The surface this binder covers on the tail fiber assembly protein from Enterobacterales is a mixture of strands, loops and short helical stretches. Nonpolar and aromatic side chains supply much of it, with charged residues scattered among them.

The target's sequence is: MDTIFEGREPVIDGRVYFSASTLSFFLKQMIDDGSYECIPDDAVLLTDAEKDKYFKQSPPENKVLGAKKGKPVWVDIIITAEQLIAIAEQKKKALLVDAASAIAPLQDAVDLGIATDKETSSLNVWKTYRVDLNRVDTTTAPDIEWPVKP

The starting design is a minibinder of 69 residues: QSYELEKLAEEFREKVRSVKSFKEFQKLIEELKKVLEEKGFYFFFYELLNEFQIEFIDVMEERYRERRQ

A model of the two together, with the target as the first chain:
Amino acid sequence: MDTIFEGREPVIDGRVYFSASTLSFFLKQMIDDGSYECIPDDAVLLTDAEKDKYFKQSPPENKVLGAKKGKPVWVDIIITAEQLIAIAEQKKKALLVDAASAIAPLQDAVDLGIATDKETSSLNVWKTYRVDLNRVDTTTAPDIEWPVKP
Amino acid sequence: QSYELEKLAEEFREKVRSVKSFKEFQKLIEELKKVLEEKGFYFFFYELLNEFQIEFIDVMEERYRERRQ
């Protein structure tokens, strides 16, 4: 594909292919010389306009790369129910860790018989929070009533 | 979101720089998707995917240039 060589590196063919099945781009020059051991069978050559819009471009706000009729398009991000549940599970796990960290020194003070009234009260509040937190049903995400952190 | 997500992203970024082929890249991206789902970070998958696809292209271009020495 070299049209001119002027004693330096050859001019690189800038054309690209896009595969809808993998949402991936491939340089034509590297396809032609075998640099990619194999590529998806559905890869298609992009026009210059399509390349300029999608190749190595950051998506617009709240969009991601998708495909329509074998070509790249920007599509809206979709969050599934399963993904919302997973987000809620991670939040619950993190809050349980926080509660355990707050409880441990307060429990130590009580166990040693040196807890202040404030520490004893705080321990009870944190333990109540942890009980409520463990009872949170994350399968109702995103409609979850989180207990208020002490 | 913090330090755990940032650490995970950096681990995968380094792995992307080491892939040898598109097949290896695809396997790595499938692993990333699974880990993000398990940790509740899935909505970051597409942002990281965009970054890592560009990195993969850059890695392949660099190796192409080096092979021509």

The binder lays its third helix along the target, making contacts from Y42 to R67, and its second helix adds F22. Each trial applies one or two mutations to the best design so far and is compared with that design. Nothing here has been tested at the bench: the structures and all changes in binding are computed predictions.

## Trial 1: Position 43

What does F to Y at position 43 do, where the binder's third helix rests a ring against the target's I79 and I87? Predicted binding stays about the same, so the starting design is kept. The tyrosine holds on to I79 but loses I87, while the binder's Q53 gains a hydrogen bond to the target's S24. An added hydroxyl appears tolerable here, without offering an advantage.

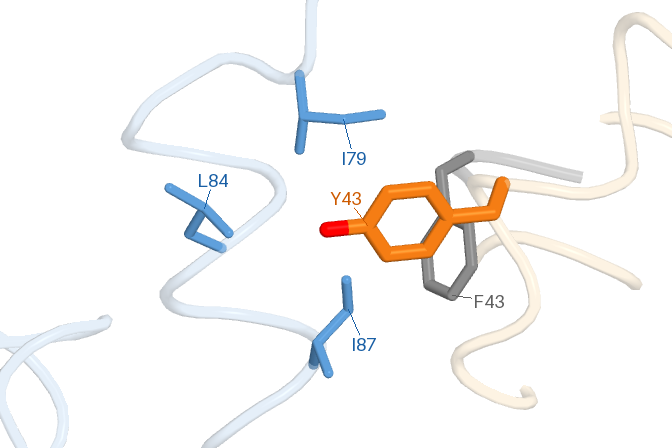
F to Y at position 43 beside the target's I79, L84 and I87, with the old side chain gray, the new one orange and target residues blue. These views use one predicted model apiece and draw its polar contacts as dashes; the discussion ignores those that don't recur across predictions.

## Trial 2: Position 37

The binder's E37, in the second helix, has no steady contact with the target. Does E to M at position 37 matter? The model sees little difference in binding. Methionine only grazes the target's Q90, probably too lightly to bury much nonpolar surface, and the scattered contact changes elsewhere have no clear net effect.

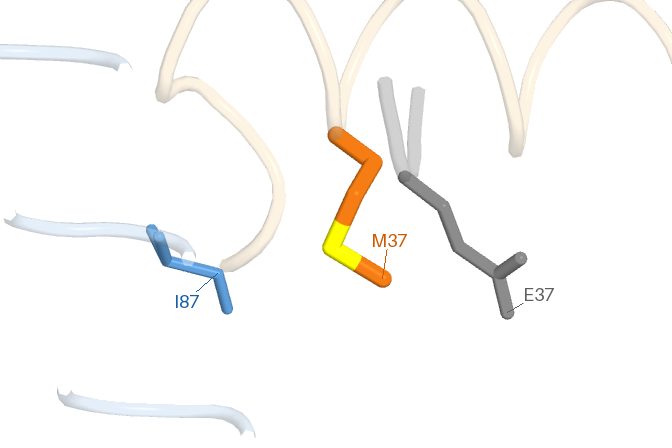
E to M at position 37, shown with the target's I87.

## Trial 3: Positions 4 and 54

What happens with E to A at position 4 and I to V at position 54? The binder's E4, in the first helix, has no regular partner on the target, whereas I54 leans on the target's K56. The pair is predicted to bind about as tightly as before. Neither new residue makes a steady contact, which suggests that the packing at position 54 is dispensable.

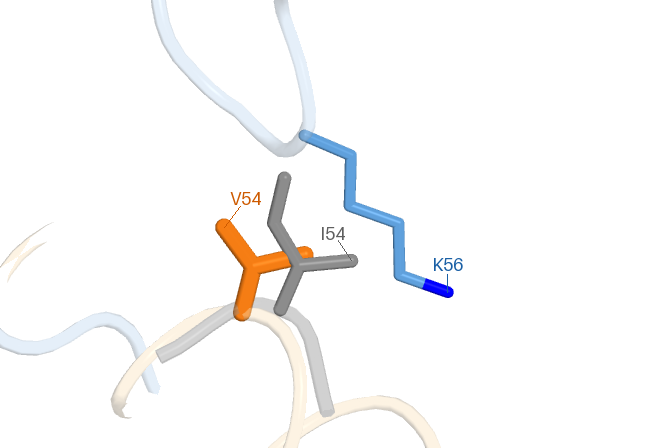
I to V at position 54, shown with the target's K56.

## Trial 4: Alanine at 61

In the third helix, the binder's E61 lies against the target's L27 and forms a salt bridge with its K56. How does E to A at position 61 fare? This design is predicted to bind more weakly. Alanine merely brushes the target's L27 and M30, and the binder's F43 loses the target's I87. A lone methyl group probably reaches too little of the surface to replace glutamate.

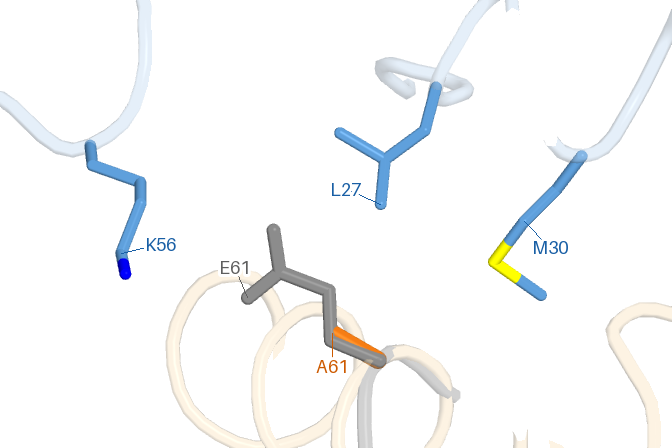
E to A at position 61, with the target's L27, M30 and K56.

## Trial 5: Aspartate at 61

What about E to D at position 61, which keeps the charge beside the target's L27 and K56 on a shorter side chain? Weaker binding is predicted. Aspartate still meets L27, but the salt bridge is gone, as is the hydrogen bond from the binder's Q53 to the backbone of the target's L23. Charge seems of little use without sufficient reach.

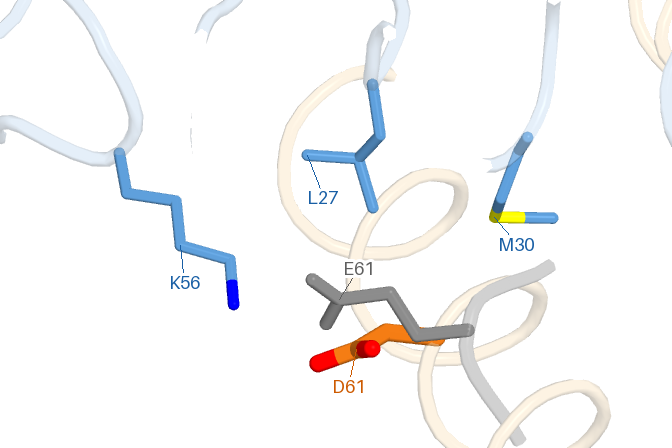
E to D at position 61, with the target's L27, M30 and K56.

## Trial 6: Positions 50 and 67

The binder's N50 touches the target's P59, and its R67 makes a salt bridge to the target's D33 and a hydrogen bond to S35. What follows from N to D at position 50 with R to Q at position 67? Predicted binding is essentially unchanged.

D50 keeps P59, adds the target's V64 and L65, and hydrogen bonds to the L65 backbone, while Q67 loses both of arginine's partners. Gains and losses may cancel, or both may be small.

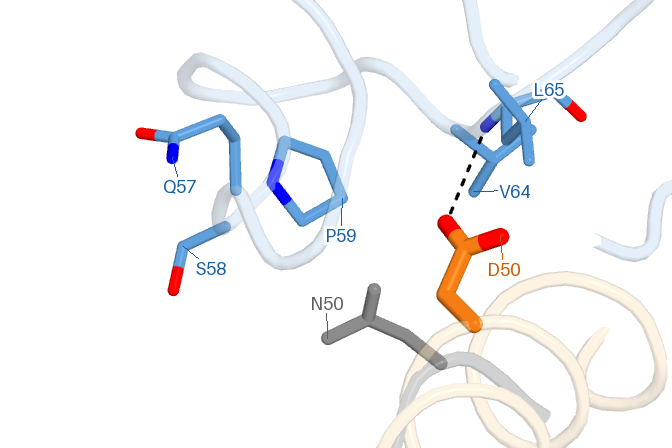
N to D at position 50, with target residues including P59, V64 and L65.

## Trial 7: Positions 26 and 53

How does the binder respond to Q to L at position 26 plus Q to E at position 53? Its Q26, in the second helix, just skims the target's T22, and its Q53 hydrogen bonds to the backbone of the target's L23. The binding prediction hardly moves.

L26 now settles against T22, and E53 touches the target's S24 and F25, hydrogen bonding to S24 and the F25 backbone. The cost of drawing a charged group out of water may offset these additions.

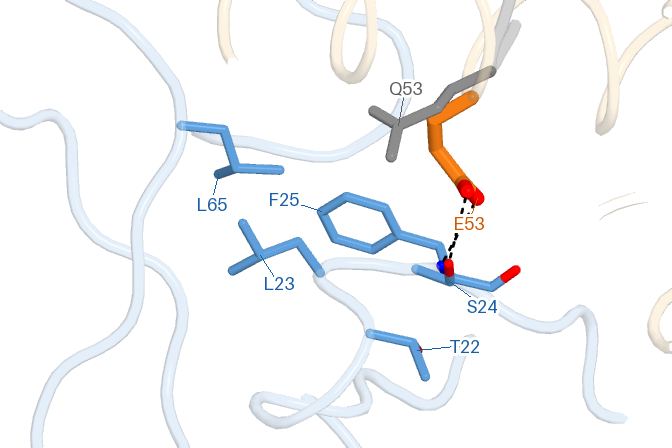
Q to E at position 53, with the target's T22, L23, S24, F25 and L65.

## Trial 8: Position 53

What does Q to E at position 53 do alone, given glutamine's bond to the backbone of the target's L23? It leaves predicted binding about level. Glutamate, which lacks glutamine's hydrogen bond donor, bonds to the target's S24 instead, in what looks like an even exchange.

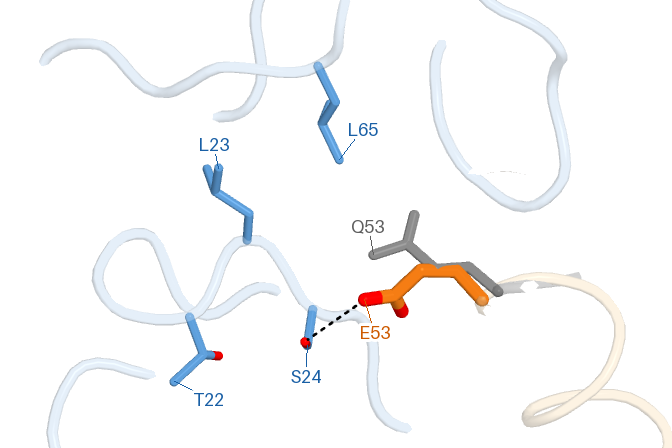
Q to E at position 53, with the target's T22, L23, S24 and L65.

## Trial 9: Positions 46 and 61

The binder's Y46 sits against the target's V64, and its E61 engages the target's L27 and K56. What comes of combining Y to T at position 46 with E to D at position 61? The combination is predicted to bind more weakly.

T46 still meets V64 and D61 still meets L27, but position 61 loses its salt bridge. A new one joins the binder's R68 to the target's D33. Aspartate was unfavorable alone and could account for the result, leaving threonine's role uncertain.

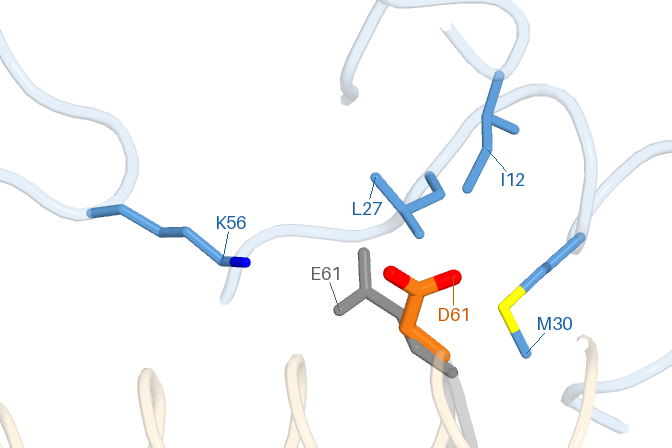
E to D at position 61, with the target's I12, L27, M30 and K56.

## Trial 10: Asparagine at 61

How does a neutral amide compare with the glutamate that contacts the target's L27 and K56? With E to N at position 61, the design is predicted to bind far more weakly. The model cannot place the binder with confidence, so contacts cannot explain the size of the drop. A short, polar side chain may be a poor match for the nonpolar surface around L27.

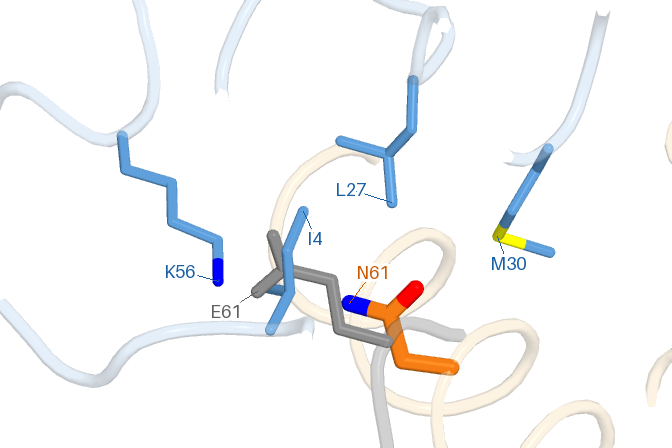
E to N at position 61, with the target's I4, L27, M30 and K56.

## Trial 11: Positions 21 and 68

The binder's S21, in a loop, lightly touches the target's E37, while its R68 grazes the target's P10 and Q29. Do S to P at position 21 and R to T at position 68 change anything? Binding is expected to be much the same. Proline rests against E37, threonine only brushes P10, and the binder's F43 loses the target's I87. Both mutated positions seem peripheral.

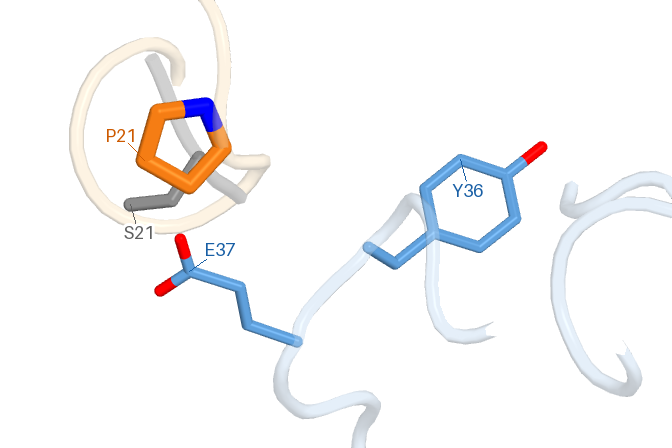
S to P at position 21, with the target's Y36 and E37.

## Trial 12: Proline at 61

What does E to P at position 61 do to the helix facing the target's L27 and K56, both partners of the glutamate? Far weaker binding is predicted, and no reliable arrangement of the complex emerges. Proline lacks the backbone NH needed for a helical hydrogen bond, so it may distort the helix that carries most of the interface.

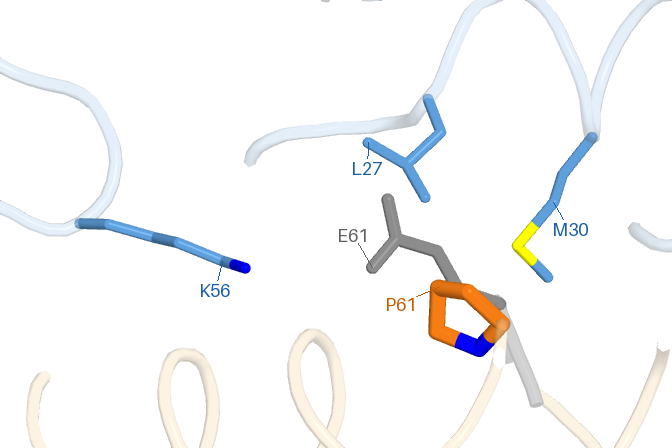
E to P at position 61, with the target's L27, M30 and K56.

## Trial 13: Positions 43 and 67

The binder's F43 contacts the target's I79 and I87, and its R67 pairs with the target's D33 and S35. What is the effect of F to W at position 43 with R to Y at position 67? The model predicts that this design binds more weakly.

Tryptophan retains both isoleucines, while tyrosine finds no steady partner. Losing arginine's bonds may contribute, but they also vanish in trial 6 without a net penalty, so neither mutation can be singled out.

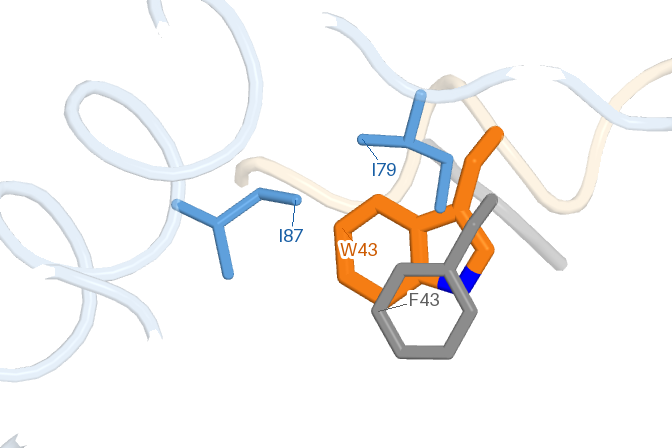
F to W at position 43, with the target's I79 and I87.

## Trial 14: Serine at 61

E to S at position 61 puts a small hydroxyl side chain where glutamate meets the target's L27 and K56. How does it do? Predicted binding weakens. Serine makes only glancing contact with the target's L27 and M30 and, like alanine, is probably too short. Distant new contacts from the binder's K39 and F41 to the target's Q90 do not make up the difference.

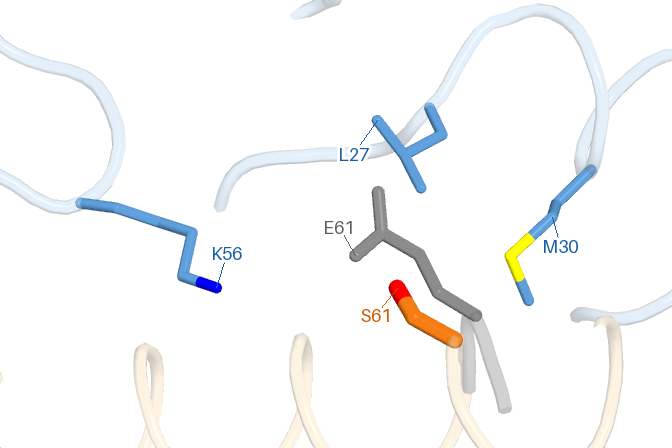
E to S at position 61, with the target's L27, M30 and K56.

## Trial 15: Position 57

The starting design is still the best design so far, and its I57, in the third helix, presses against the target's F55 and K56. What does trimming one carbon, I to V at position 57, do? The variant is predicted to bind more tightly and becomes the best design so far.

Valine keeps both partners. The binder's Y46 and L49 now reach the target's L23, and its Q53 trades the L23 backbone bond for contact with the target's F25. A smaller side chain may let the helix seat more comfortably, although the same shifts appear in trial 13 and cannot alone explain the gain.

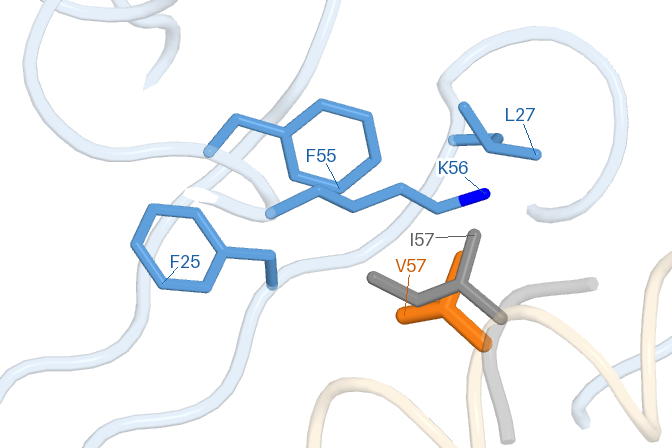
I to V at position 57, with the target's F25, L27, F55 and K56.

## Trial 16: Positions 26 and 61

With V57 in place, what results from Q to M at position 26 and E to I at position 61? Beforehand, the binder's Q26 skims the target's T22, and its E61 has the L27 contact and K56 salt bridge. Tighter binding is predicted, and both mutations join the best design so far.

M26 lies against T22, I61 contacts the target's I12 and L27, and the binder's M60 adds the target's S35. Isoleucine plausibly covers enough nonpolar surface to outweigh the lost salt bridge, as the smaller replacements could not. Neither mutation is tested alone, however, so the credit belongs to the pair.

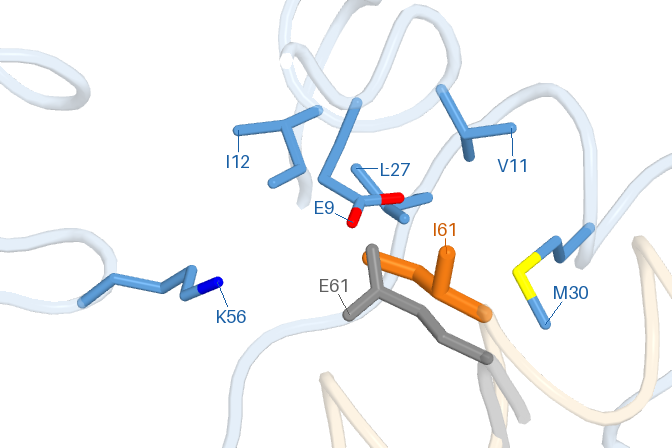
E to I at position 61, with target residues including I12, L27, M30 and K56.

## Trial 17: Positions 58 and 64

The binder's D58 forms a salt bridge with the target's K56. Its Y64 lies across the target's Q29, M30 and D33 and hydrogen bonds to Q29. How do D to E at position 58 and Y to L at position 64 fare? The design is predicted to bind far more weakly, and neither is kept.

E58 preserves the salt bridge, but L64 retains only M30. Losing tyrosine's broad ring and hydroxyl is the likelier cause, though the two changes are not separated.

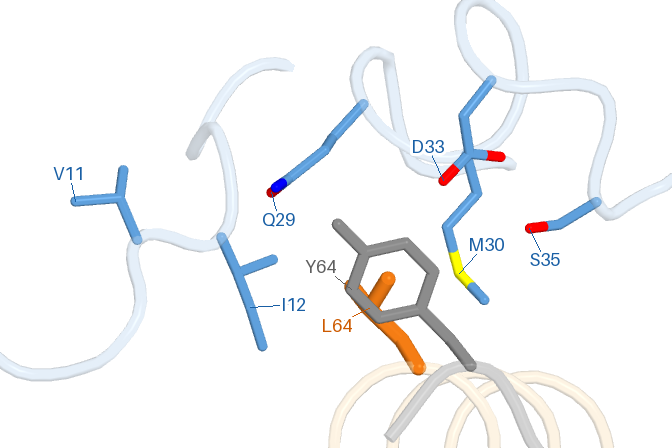
Y to L at position 64, with target residues including Q29, M30 and D33.

## Trial 18: Position 25

In the second helix, the binder's F25 only just reaches the target's S24. What does the larger ring of F to W at position 25 bring? Predicted binding falls sharply, so phenylalanine stays.

Tryptophan hydrogen bonds to S24, while the binder's F22 leaves S24, meets the target's C38 and I39, and forms a backbone hydrogen bond with its Y36. The extra bulk may push the second helix into a less favorable position despite these new contacts.

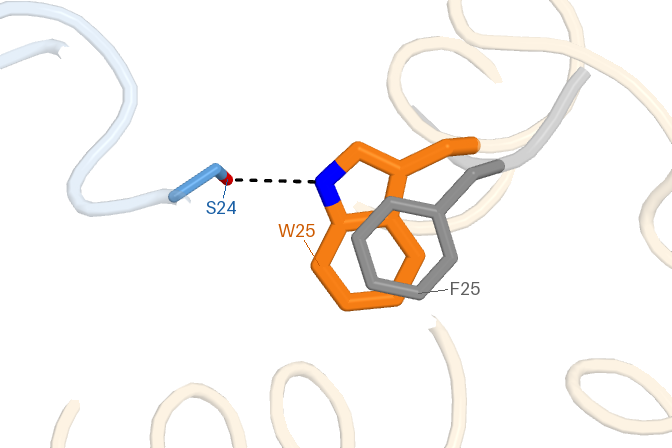
F to W at binder position 25, with the target's S24.

## What this target wants

The best design overall comes from trial 16 and is predicted to bind far more tightly than the start, with a confidently modelled interface. It carries Q to M at position 26, I to V at position 57 and E to I at position 61.

Its sequence is: QSYELEKLAEEFREKVRSVKSFKEFMKLIEELKKVLEEKGFYFFFYELLNEFQIEFVDVMIERYRERRQ

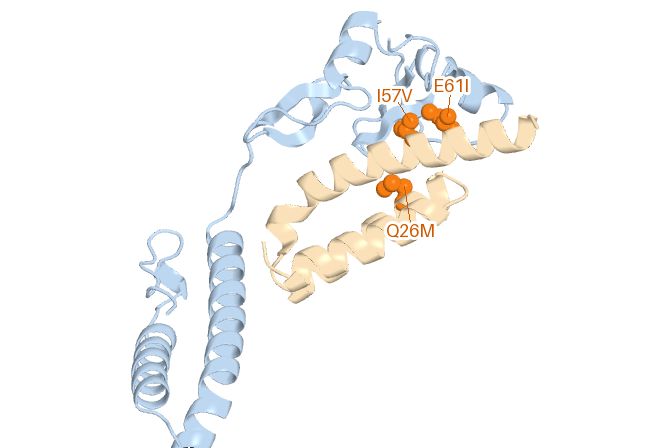
The whole final complex, with the target pale blue, the binder pale orange and the side chains that differ from the start as orange spheres.

The predictions favor a long helix with a mostly nonpolar face. The binder's F43 covers the target's I77, I79 and I87, while its Y46 and L49 meet the target's L23. Further along, valine is preferred to isoleucine at position 57, against the target's F55 and K56, and the binder's F56 and M60 share the target's Y36. On the second helix, F22 spans the target's T22, S24, F26 and P40.

Position 61 appears to need reach, either from glutamate with its salt bridge or, in the best design, from isoleucine against the target's I12 and L27, accompanied by methionine at binder position 26. The predictions also favor keeping the binder's D58 and Y64, an acid for the target's K56 and a hydrogen bonding ring for its Q29, M30 and D33.

They disfavor alanine, serine, aspartate and especially asparagine or proline at binder position 61, tryptophan at 25, and the pairings of E58 with L64 and W43 with Y67. Extra contacts alone are a poor guide here: the predictions seem to reward side chains sized to fit the surface they face.